# Reshaping a nanobody against ADP-ribosylation factor-like protein 6

On sea urchin (Euechinoidea) ADP-ribosylation factor-like protein 6, this nanobody covers a short strand, the loop leading into it and the helices on either side. The surface has an aromatic, hydrophobic middle and charged edges.

Target sequence: MGACISGLGPQWKDTAKTPMKILIVGLNSAGKTTILYRLMLKEHIFTTPTLGYNSETFTPIAGSTFTMLDLGDWPKLRTRDWHHHHEAEGIAFVVDSADPGSMCDARDFLFKVLKLQGLPRGIPVVVFANKQELSGACDIYQVLEKMELHSVYTNPWYLQAASAANGEGLLEGIKELGQMIQRYRQRNTLKRRRSRGSRIQ

Starting nanobody: EVQLVESGGRLVRTGGSLRLSCAASGSTSSIWLSGWFRQAPGKEREVVALILSSGSDGWHADFVKGRFTISRDNAKNTVYLQMNSLKPEDTAVYYCAAKLRSGAGYYWGQGTQVTVSS

Structure prediction before any mutation:
């Protein structure tokens, strides 16, 4: 039967009216490229994603657009690159669970990204605790603590255990982000109706 | 929309034990993170323990590790905090908290007072 072809069930397809713009963000070597490649394999497309502060648009899941951001020259690229990302609806933030020494930097990077003026307020975030297959990787609660996610009140967030190397948790995390984006879209539609309605006595 | 109701807070002696309960109602299927926070007089609210809806063991702040255990009963939509080896420093109002996938903040219960006497 054809059920083995769909990577995201009908719920994703039924709820997404327009392409979802998702930013994939994280420190170098956290596994961003491997995550994109794994998602693209579902489409059987031979493409080499470009990394760095450049943006690449992929549609590994029908109706989704992924843009990759790199920490590299972050301050020098903010003005130019962020004008193209004001339409972002969600963030996939990738963390190297096997490198606890870089987790403080990853936390600081996430917090700076959430404060960027070029991003819409309150967009959802899924944090991928990547590299769970490696010996000694921080478990999901250790990542939660080291990233200080419990203190994030400005954005909806979810923490997903993942391994880009073997594909575990990737589809689950992207599916969750899509559902969170759907709820985010619904909240924005309601706010726009209230603003227009309250203007007239 | 979710409502949280704590119970079980009371006066206990130093070294005693206490179990707090937090029953959730409403849109409970949207809860993905639950936890306990506390606020002592004159202090800021601080996280005590957290548990994922999919997790079994939970996370505990260092100041309660080995003494407090968070757990959940999915059938009852209830989260527990087992508090052992209580100290006077544990005296606080304990708040149940839940985070929904769609919301940025926490839903809070009304709080339950725990008082540990010397």
């Amino acid at each position: 039967m054809g059920a083995c072809i769909s990577g995201l069930g009908p719920q994703w397809k039924d709820t997404a009216k327009t392409p979802m713009k998702i930013l994939i963000v994280g420190l170098n070597s956290a596994g961003k490229t491997t995550i994109l490649y794994r998602l693209m394999l579902k489409e059987h497309i031979f493409t080499t994603p470009t990394l760095g502060y450049n943006s690449e648009t992929f549609t590994p899941i029908a109706g989704s657009t992924f843009t990759m951001l790199d920490l590299g020259d972050w301050p020098k690229l903010r003005t130019r690159d962020w004008h193209h990302h004001h339409e972002a609806e969600g963030i996939a933030f990738v963390v190297d669970s096997a490198d606890p020494g870089s987790m403080c930097d990853a936390r600081d990077f996430l917090f700076k990204v959430l404060k960027l003026q070029g991003l819409p307020r309150g967009i959802p975030v899924v944090v991928f605790a990547n590299k769970q297959e490696l010996s000694g990787a921080c478990d999901i609660y250790q990542v939660l603590e080291k990233m200080e996610l419990h203190s994030v009140y400005t954005n909806p967030w979810y923490l997903q255990a993942a391994s880009a190397a073997n594909g575990e948790g990737l589809l689950e995390g992207i599916k969750e982000l899509g559902q969170m984006i759907q709820r985010y879209r619904q909240r924005n539609t309601l706010k726009r109706r209230r603003s227009r309605g309250s203007r007239i006595q | 929309e979710v409502q949280l109701v704590e119970s079980g807070g009371r006066l206990v002696r130093t070294g005693g034990s206490l179990r707090l309960s937090c029953a959730a109602s409403g849109s409970t299927s949207s809860i993905w993170l639950s936890g306990w926070f506390r606020q002592a007089p004159g202090k800021e609210r601080e996280v005590v323990a957290l548990i994922l809806s999919s997790g079994s063991d939970g996370w505990h702040a260092d100041f309660v590790k080995g003494r407090f255990t968070i757990s959940r009963d999915n059938a009852k939509n209830t989260v527990y905090l087992q508090m052992n080896s209580l100290k006077p420093e544990d005296t606080a109002v304990y708040y149940c908290a839940a985070k929904l996938r769609s919301g940025a903040g926490y839903y809070w219960g009304q709080g339950t007072q725990v008082t540990v006497s010397s």

Every structure here is predicted, and every verdict on binding is computed from those models rather than measured. Each mutant is built on and compared with the incumbent, the best design so far. Numbering is sequential along each chain, not an antibody scheme. Swaps are always in the binder, and residues numbered above 118 belong to the target.

## 1. L52W and G58Y

Swapping in L52W and G58Y is computed to be unfavorable. In CDR2, Leu52 rests against Ile140 and Tyr141, with a backbone hydrogen bond to the latter, while Gly58 only grazes Tyr141. The mutant cannot be placed reliably, perhaps because two large rings crowd this corner.

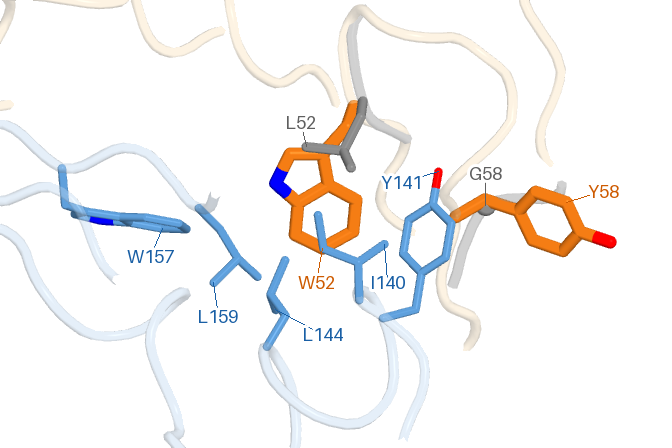
L52W and G58Y overlaid on the incumbent's pose near Ile140 and Tyr141, with old side chains gray, new ones orange and target residues blue. The close-ups each come from a single predicted structure, whose polar contacts are dashed; only those that persist from model to model count as bonds in the text.

## 2. L33I, S56R, G58R and S102Y

Together, L33I, S56R, G58R and S102Y are computed to be unfavorable. Of the original four residues, only CDR3's Ser102 has a firm contact, with Arg183. The mutant's binding mode is uncertain, and no single swap can be blamed.

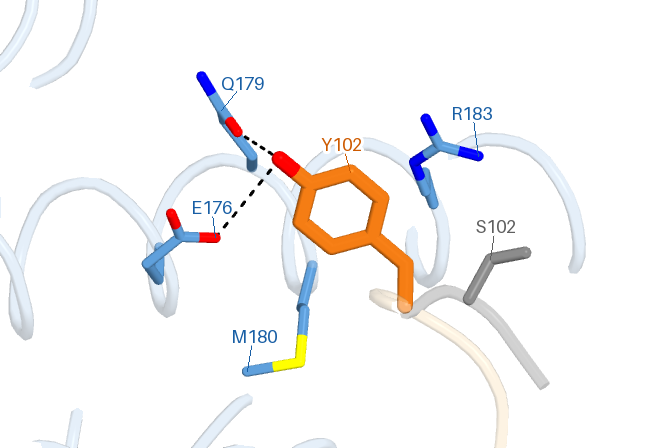
S102Y near Glu176, Met180 and Arg183.

## 3. L33Y and S56G

The prediction for L33Y with S56G is unfavorable. CDR1's Leu33 brushes Trp157, and Ser56 has no lasting partner. Tyrosine may fit poorly there, but no dependable model shows it.

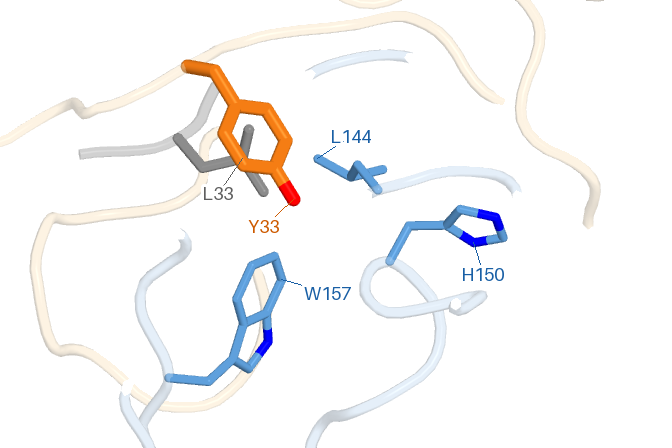
L33Y beside Leu144, His150 and Trp157.

## 4. G58M and R101Y

G58M plus R101Y is computed to be unfavorable. CDR3's Arg101 forms a salt bridge with Glu176 that neutral tyrosine cannot reproduce. With the mutant's placement unresolved, though, the added bulk at 58 is an equally plausible cause.

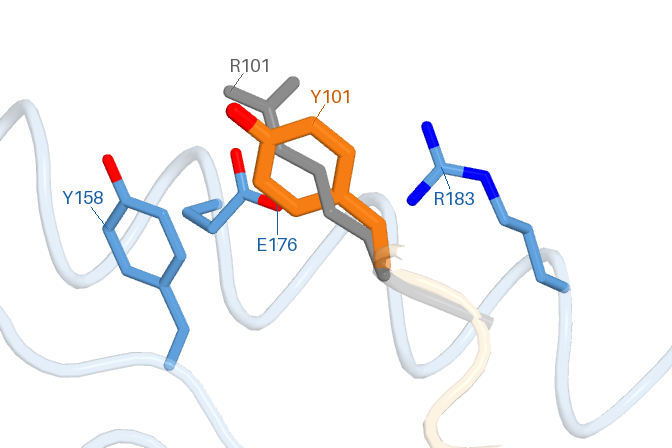
R101Y overlaid on the incumbent's pose near Tyr158, Glu176 and Arg183.

## 5. G58W and A104W

Two tryptophans, G58W and A104W, give an unfavorable prediction. Ala104 in CDR3 lies against Asn155 of the target loop. Either tiny residue may leave too little room for an indole, although the mutant yields no trustworthy pose to check.

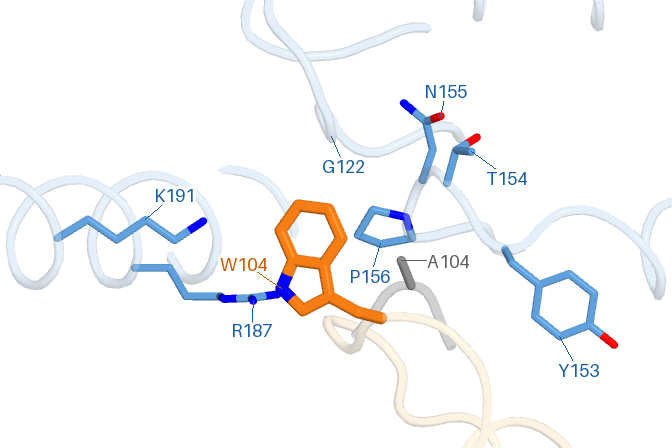
A104W overlaid on the incumbent's pose near Thr154, Asn155 and Pro156.

## 6. K99A and S102D

The mutant carrying K99A and S102D is computed to be unfavorable, so the starting design remains the incumbent. Lys99 in CDR3 lies against Trp157, and Ser102 against Arg183. Alanine probably gives up that tryptophan contact, but the new arrangement is uncertain.

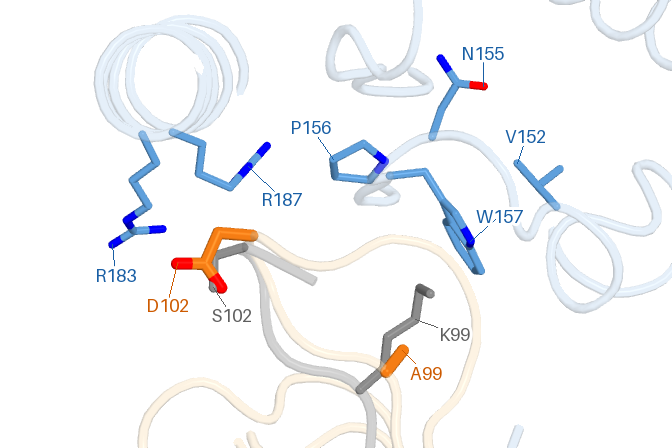
K99A and S102D with Trp157, Arg183 and Arg187.

## 7. W32F and D57T

W32F with D57T is computed to be favorable, and both swaps carry forward. In CDR1, Phe32 keeps the contacts that tryptophan makes with Trp157 and Tyr158. In CDR2, Thr57 gains a backbone hydrogen bond to Tyr141, which Asp57 hardly reaches. That bond may explain the gain, though neither swap is tested alone.

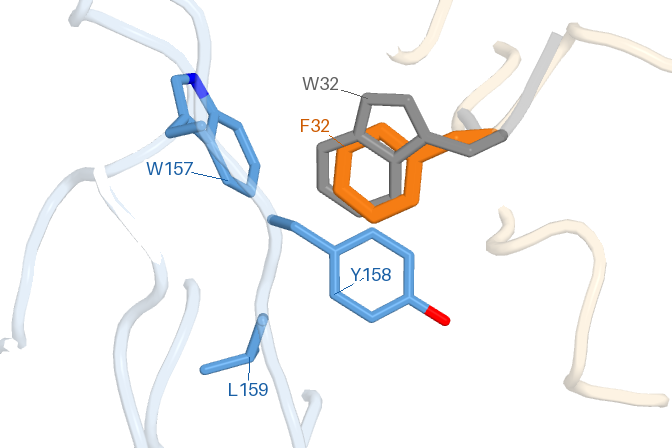
W32F beside Trp157, Tyr158 and Leu159.

## 8. G58A, K99V, R101L and A104L

The set G58A, K99V, R101L and A104L is computed to be strongly unfavorable. In the incumbent, Lys99 meets Trp157, Arg101 pairs with Glu176 and Ala104 nestles against Thr154, Asn155 and Pro156. The mutant has no convincing placement, suggesting that extra hydrophobicity cannot substitute for fit.

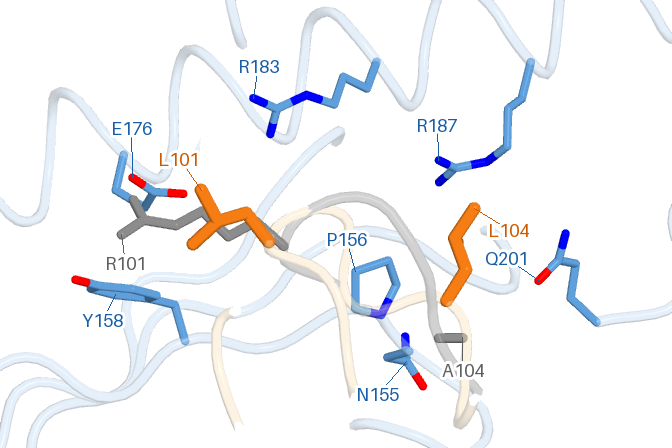
R101L and A104L overlaid on the incumbent's pose near Asn155, Pro156 and Glu176.

## 9. R101Y and A104M

For R101Y with A104M, the prediction is sharply unfavorable. Tyrosine removes the charge facing Glu176, while methionine puts a long chain where alanine meets the target loop. Either could explain why no clear pose emerges.

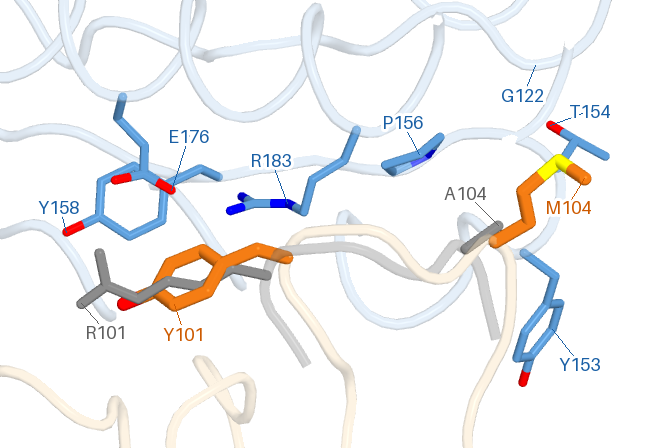
R101Y and A104M with Thr154, Pro156, Tyr158 and Glu176.

## 10. L33F and G105E

Pairing L33F with G105E is computed to be unfavorable. Phe33 keeps Trp157 and adds Leu144, while Glu105 loses glycine's faint contacts with Tyr153 and Gln201. Elsewhere, Lys99 gains a hydrogen bond to the Trp157 backbone, Arg101 reaches Tyr158, and Asp62 no longer sits near the like-charged Glu145. However, Leu50 leaves His150 and Trp59 loses its hydrogen bond to Glu145. These losses may outweigh the gains, so a swap's effects need checking across the whole interface.

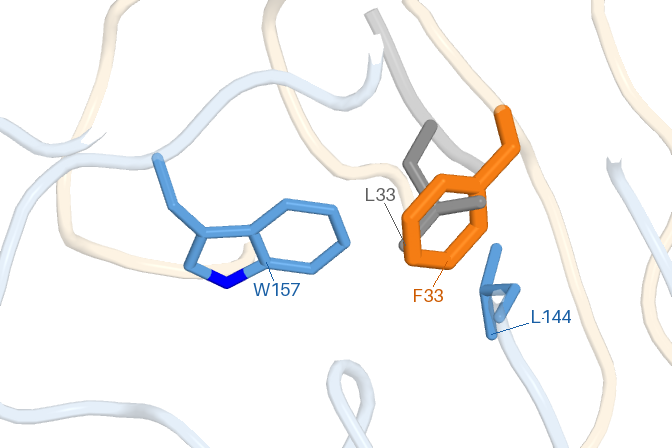
L33F beside Leu144 and Trp157.

## 11. K99R

K99R alone is computed to be strongly favorable and joins the incumbent. Arginine preserves lysine's contact with Trp157 and adds hydrogen bonds to the backbone of Val152 and Asn155. Because the charge is unchanged, the likely advantage is the guanidinium group, which can donate to several carbonyls at once.

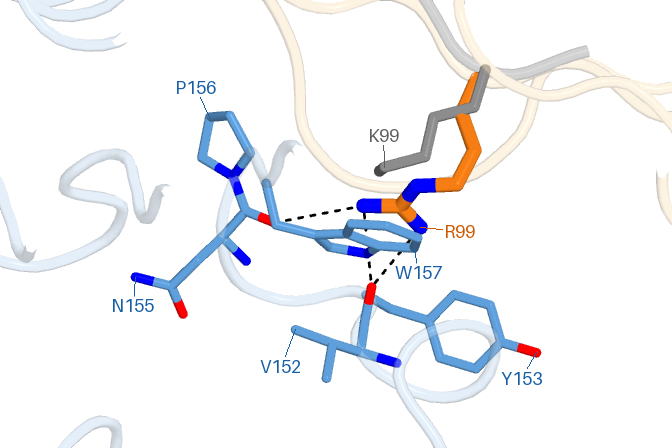
K99R among Val152, Asn155 and Trp157.

## 12. F32V and G58F

A heavily unfavorable prediction follows F32V with G58F. Valine may be too short to cover Trp157 and Tyr158 as Phe32 does, and a ring replaces the glycine beside Tyr141. The mutant's pose is too doubtful to separate these effects.

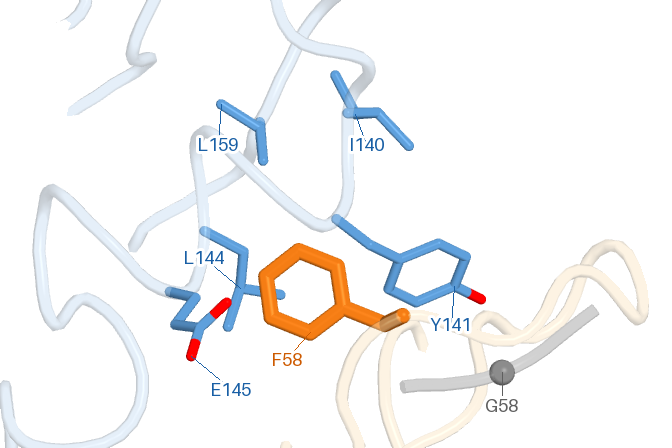
G58F overlaid on the incumbent's pose near Tyr141, Leu144 and Glu145.

## 13. A104S and Y106R

A104S and Y106R are computed to be very unfavorable together. Both original residues hold the target loop: Ala104 touches Thr154 through Pro156, while Tyr106 lies against His150 and Tyr153 and hydrogen-bonds to the His150 backbone. Losing that ring is a plausible cause, but no reliable complex is obtained.

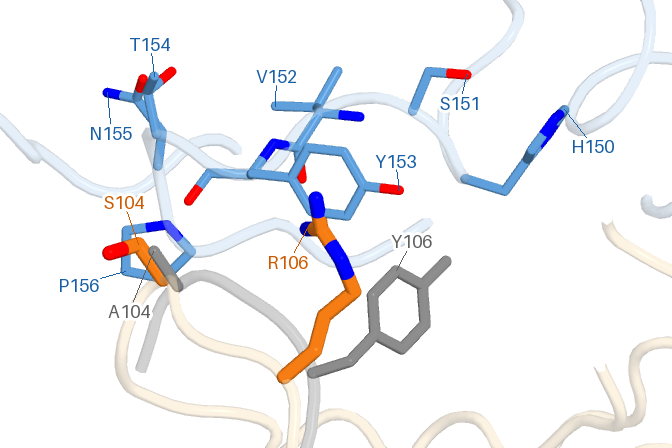
A104S and Y106R overlaid on the incumbent's pose near His150, Tyr153 and Asn155.

## 14. R99L

The single swap R99L is computed to be strongly unfavorable. Leucine might still touch Trp157, but its side chain cannot hydrogen-bond to Val152 or Asn155. The binder no longer settles into a credible position, which supports reading Arg99 as a polar anchor.

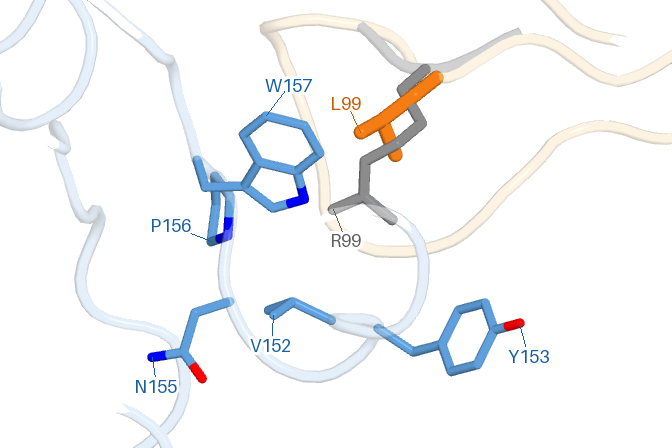
R99L among Val152, Asn155 and Trp157.

## 15. L52F and A104P

Combining L52F and A104P is computed to be favorable, making this mutant the incumbent. Phe52 retains leucine's contacts with Ile140 and Tyr141, including the backbone bond, and extends to Leu144. Pro104 touches the same three loop residues as alanine. Fuller hydrophobic packing, a stiffer CDR3 or both could be responsible.

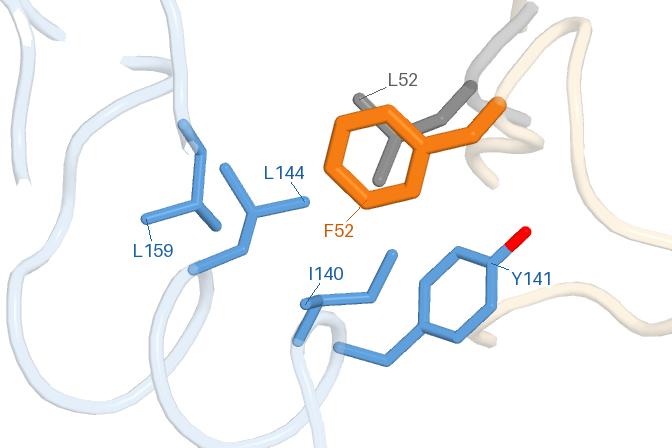
L52F with Ile140, Tyr141, Leu144 and Leu159.

## 16. R101M

R101M is computed to be about neutral and is not kept. In this incumbent, Arg101 lies against Tyr158 and makes a backbone hydrogen bond to Arg183, without the earlier salt bridge. Met101 touches Tyr158 and Glu176, while Leu50 loses Leu144. A positive charge at 101 therefore seems dispensable here.

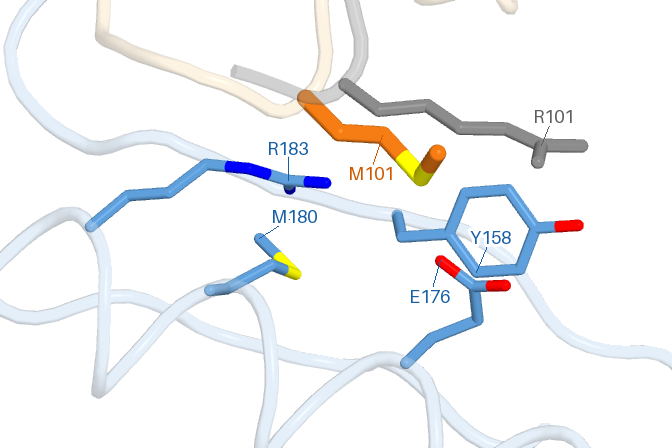
R101M near Tyr158, Glu176 and Arg183.

## 17. S30D, G55L, S102G and G103F

As a group, S30D, G55L, S102G and G103F are computed to be favorable, and all are kept. Asp30 forms a salt bridge with Arg183, where serine has no stable partner. Leu55 covers Ile140 and Tyr141, and Phe103 lies against Arg183 and Arg187, each replacing a glycine that scarcely meets the target. Gly102 preserves the backbone hydrogen bond to Arg187, though Leu50 loses Leu144. The gain probably reflects a broader footprint, with no one swap isolated.

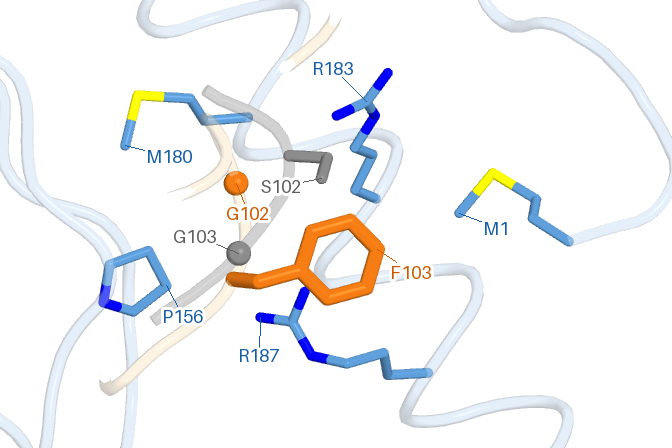
S102G and G103F near Pro156, Arg183 and Arg187.

## 18. S27A

With S27A, the prediction is essentially unchanged, and the incumbent stays. Neither serine nor alanine at this CDR1 position engages the target consistently.

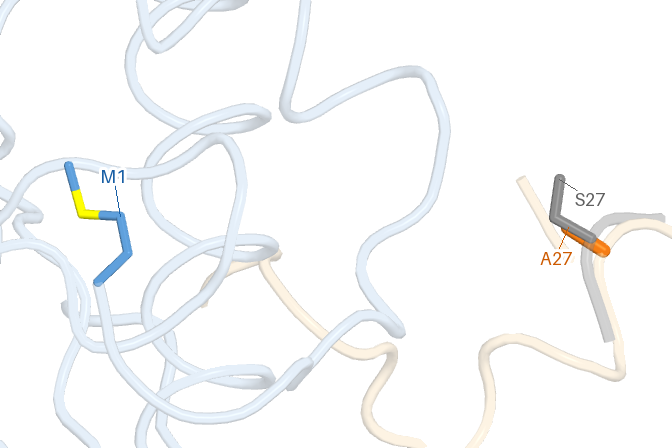
S27A with the target's Met1.

## The resulting design

The best design is mutant 17, which carries S30D, W32F, L52F, G55L, D57T, K99R, S102G, G103F and A104P. It is computed to be far more favorable than the start, and its interface is modelled with confidence.

Final sequence: EVQLVESGGRLVRTGGSLRLSCAASGSTSDIFLSGWFRQAPGKEREVVALIFSSLSTGWHADFVKGRFTISRDNAKNTVYLQMNSLKPEDTAVYYCAARLRGFPGYYWGQGTQVTVSS

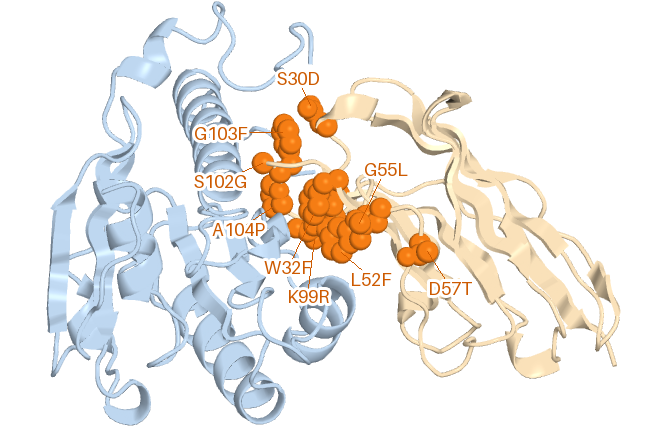
The final complex, with the target pale blue, the binder pale orange and side chains that differ from the start as orange spheres.

## What this target wants

At the target loop, the predictions favor arginine at binder position 99, lying against Trp157 and bonding to the backbone of Val152 and Asn155. This is the clearest lesson, since single swaps isolate it. Compact Pro104 and aromatic Tyr106 hold the same stretch.

Across the hydrophobic middle, they favor phenylalanine at 32 against Trp157 and Tyr158, and Phe52 with Leu55 over Ile140 and Tyr141. Thr57 and Trp59 add hydrogen bonds to Tyr141 and Glu145, respectively. At the basic edge formed by Arg183 and Arg187, the favored design offers an acid at 30 and a ring at 103. The swaps in both regions come in groups, so their individual value is less certain.

The predictions argue against an aliphatic residue at 99. They also suggest keeping Gly58, Leu33 and Tyr106 and avoiding bulk at 104, although those warnings rest on mutants with several swaps. Such evidence needs care: position 101 changes in several unfavorable combinations, yet accepts methionine alone with little predicted effect.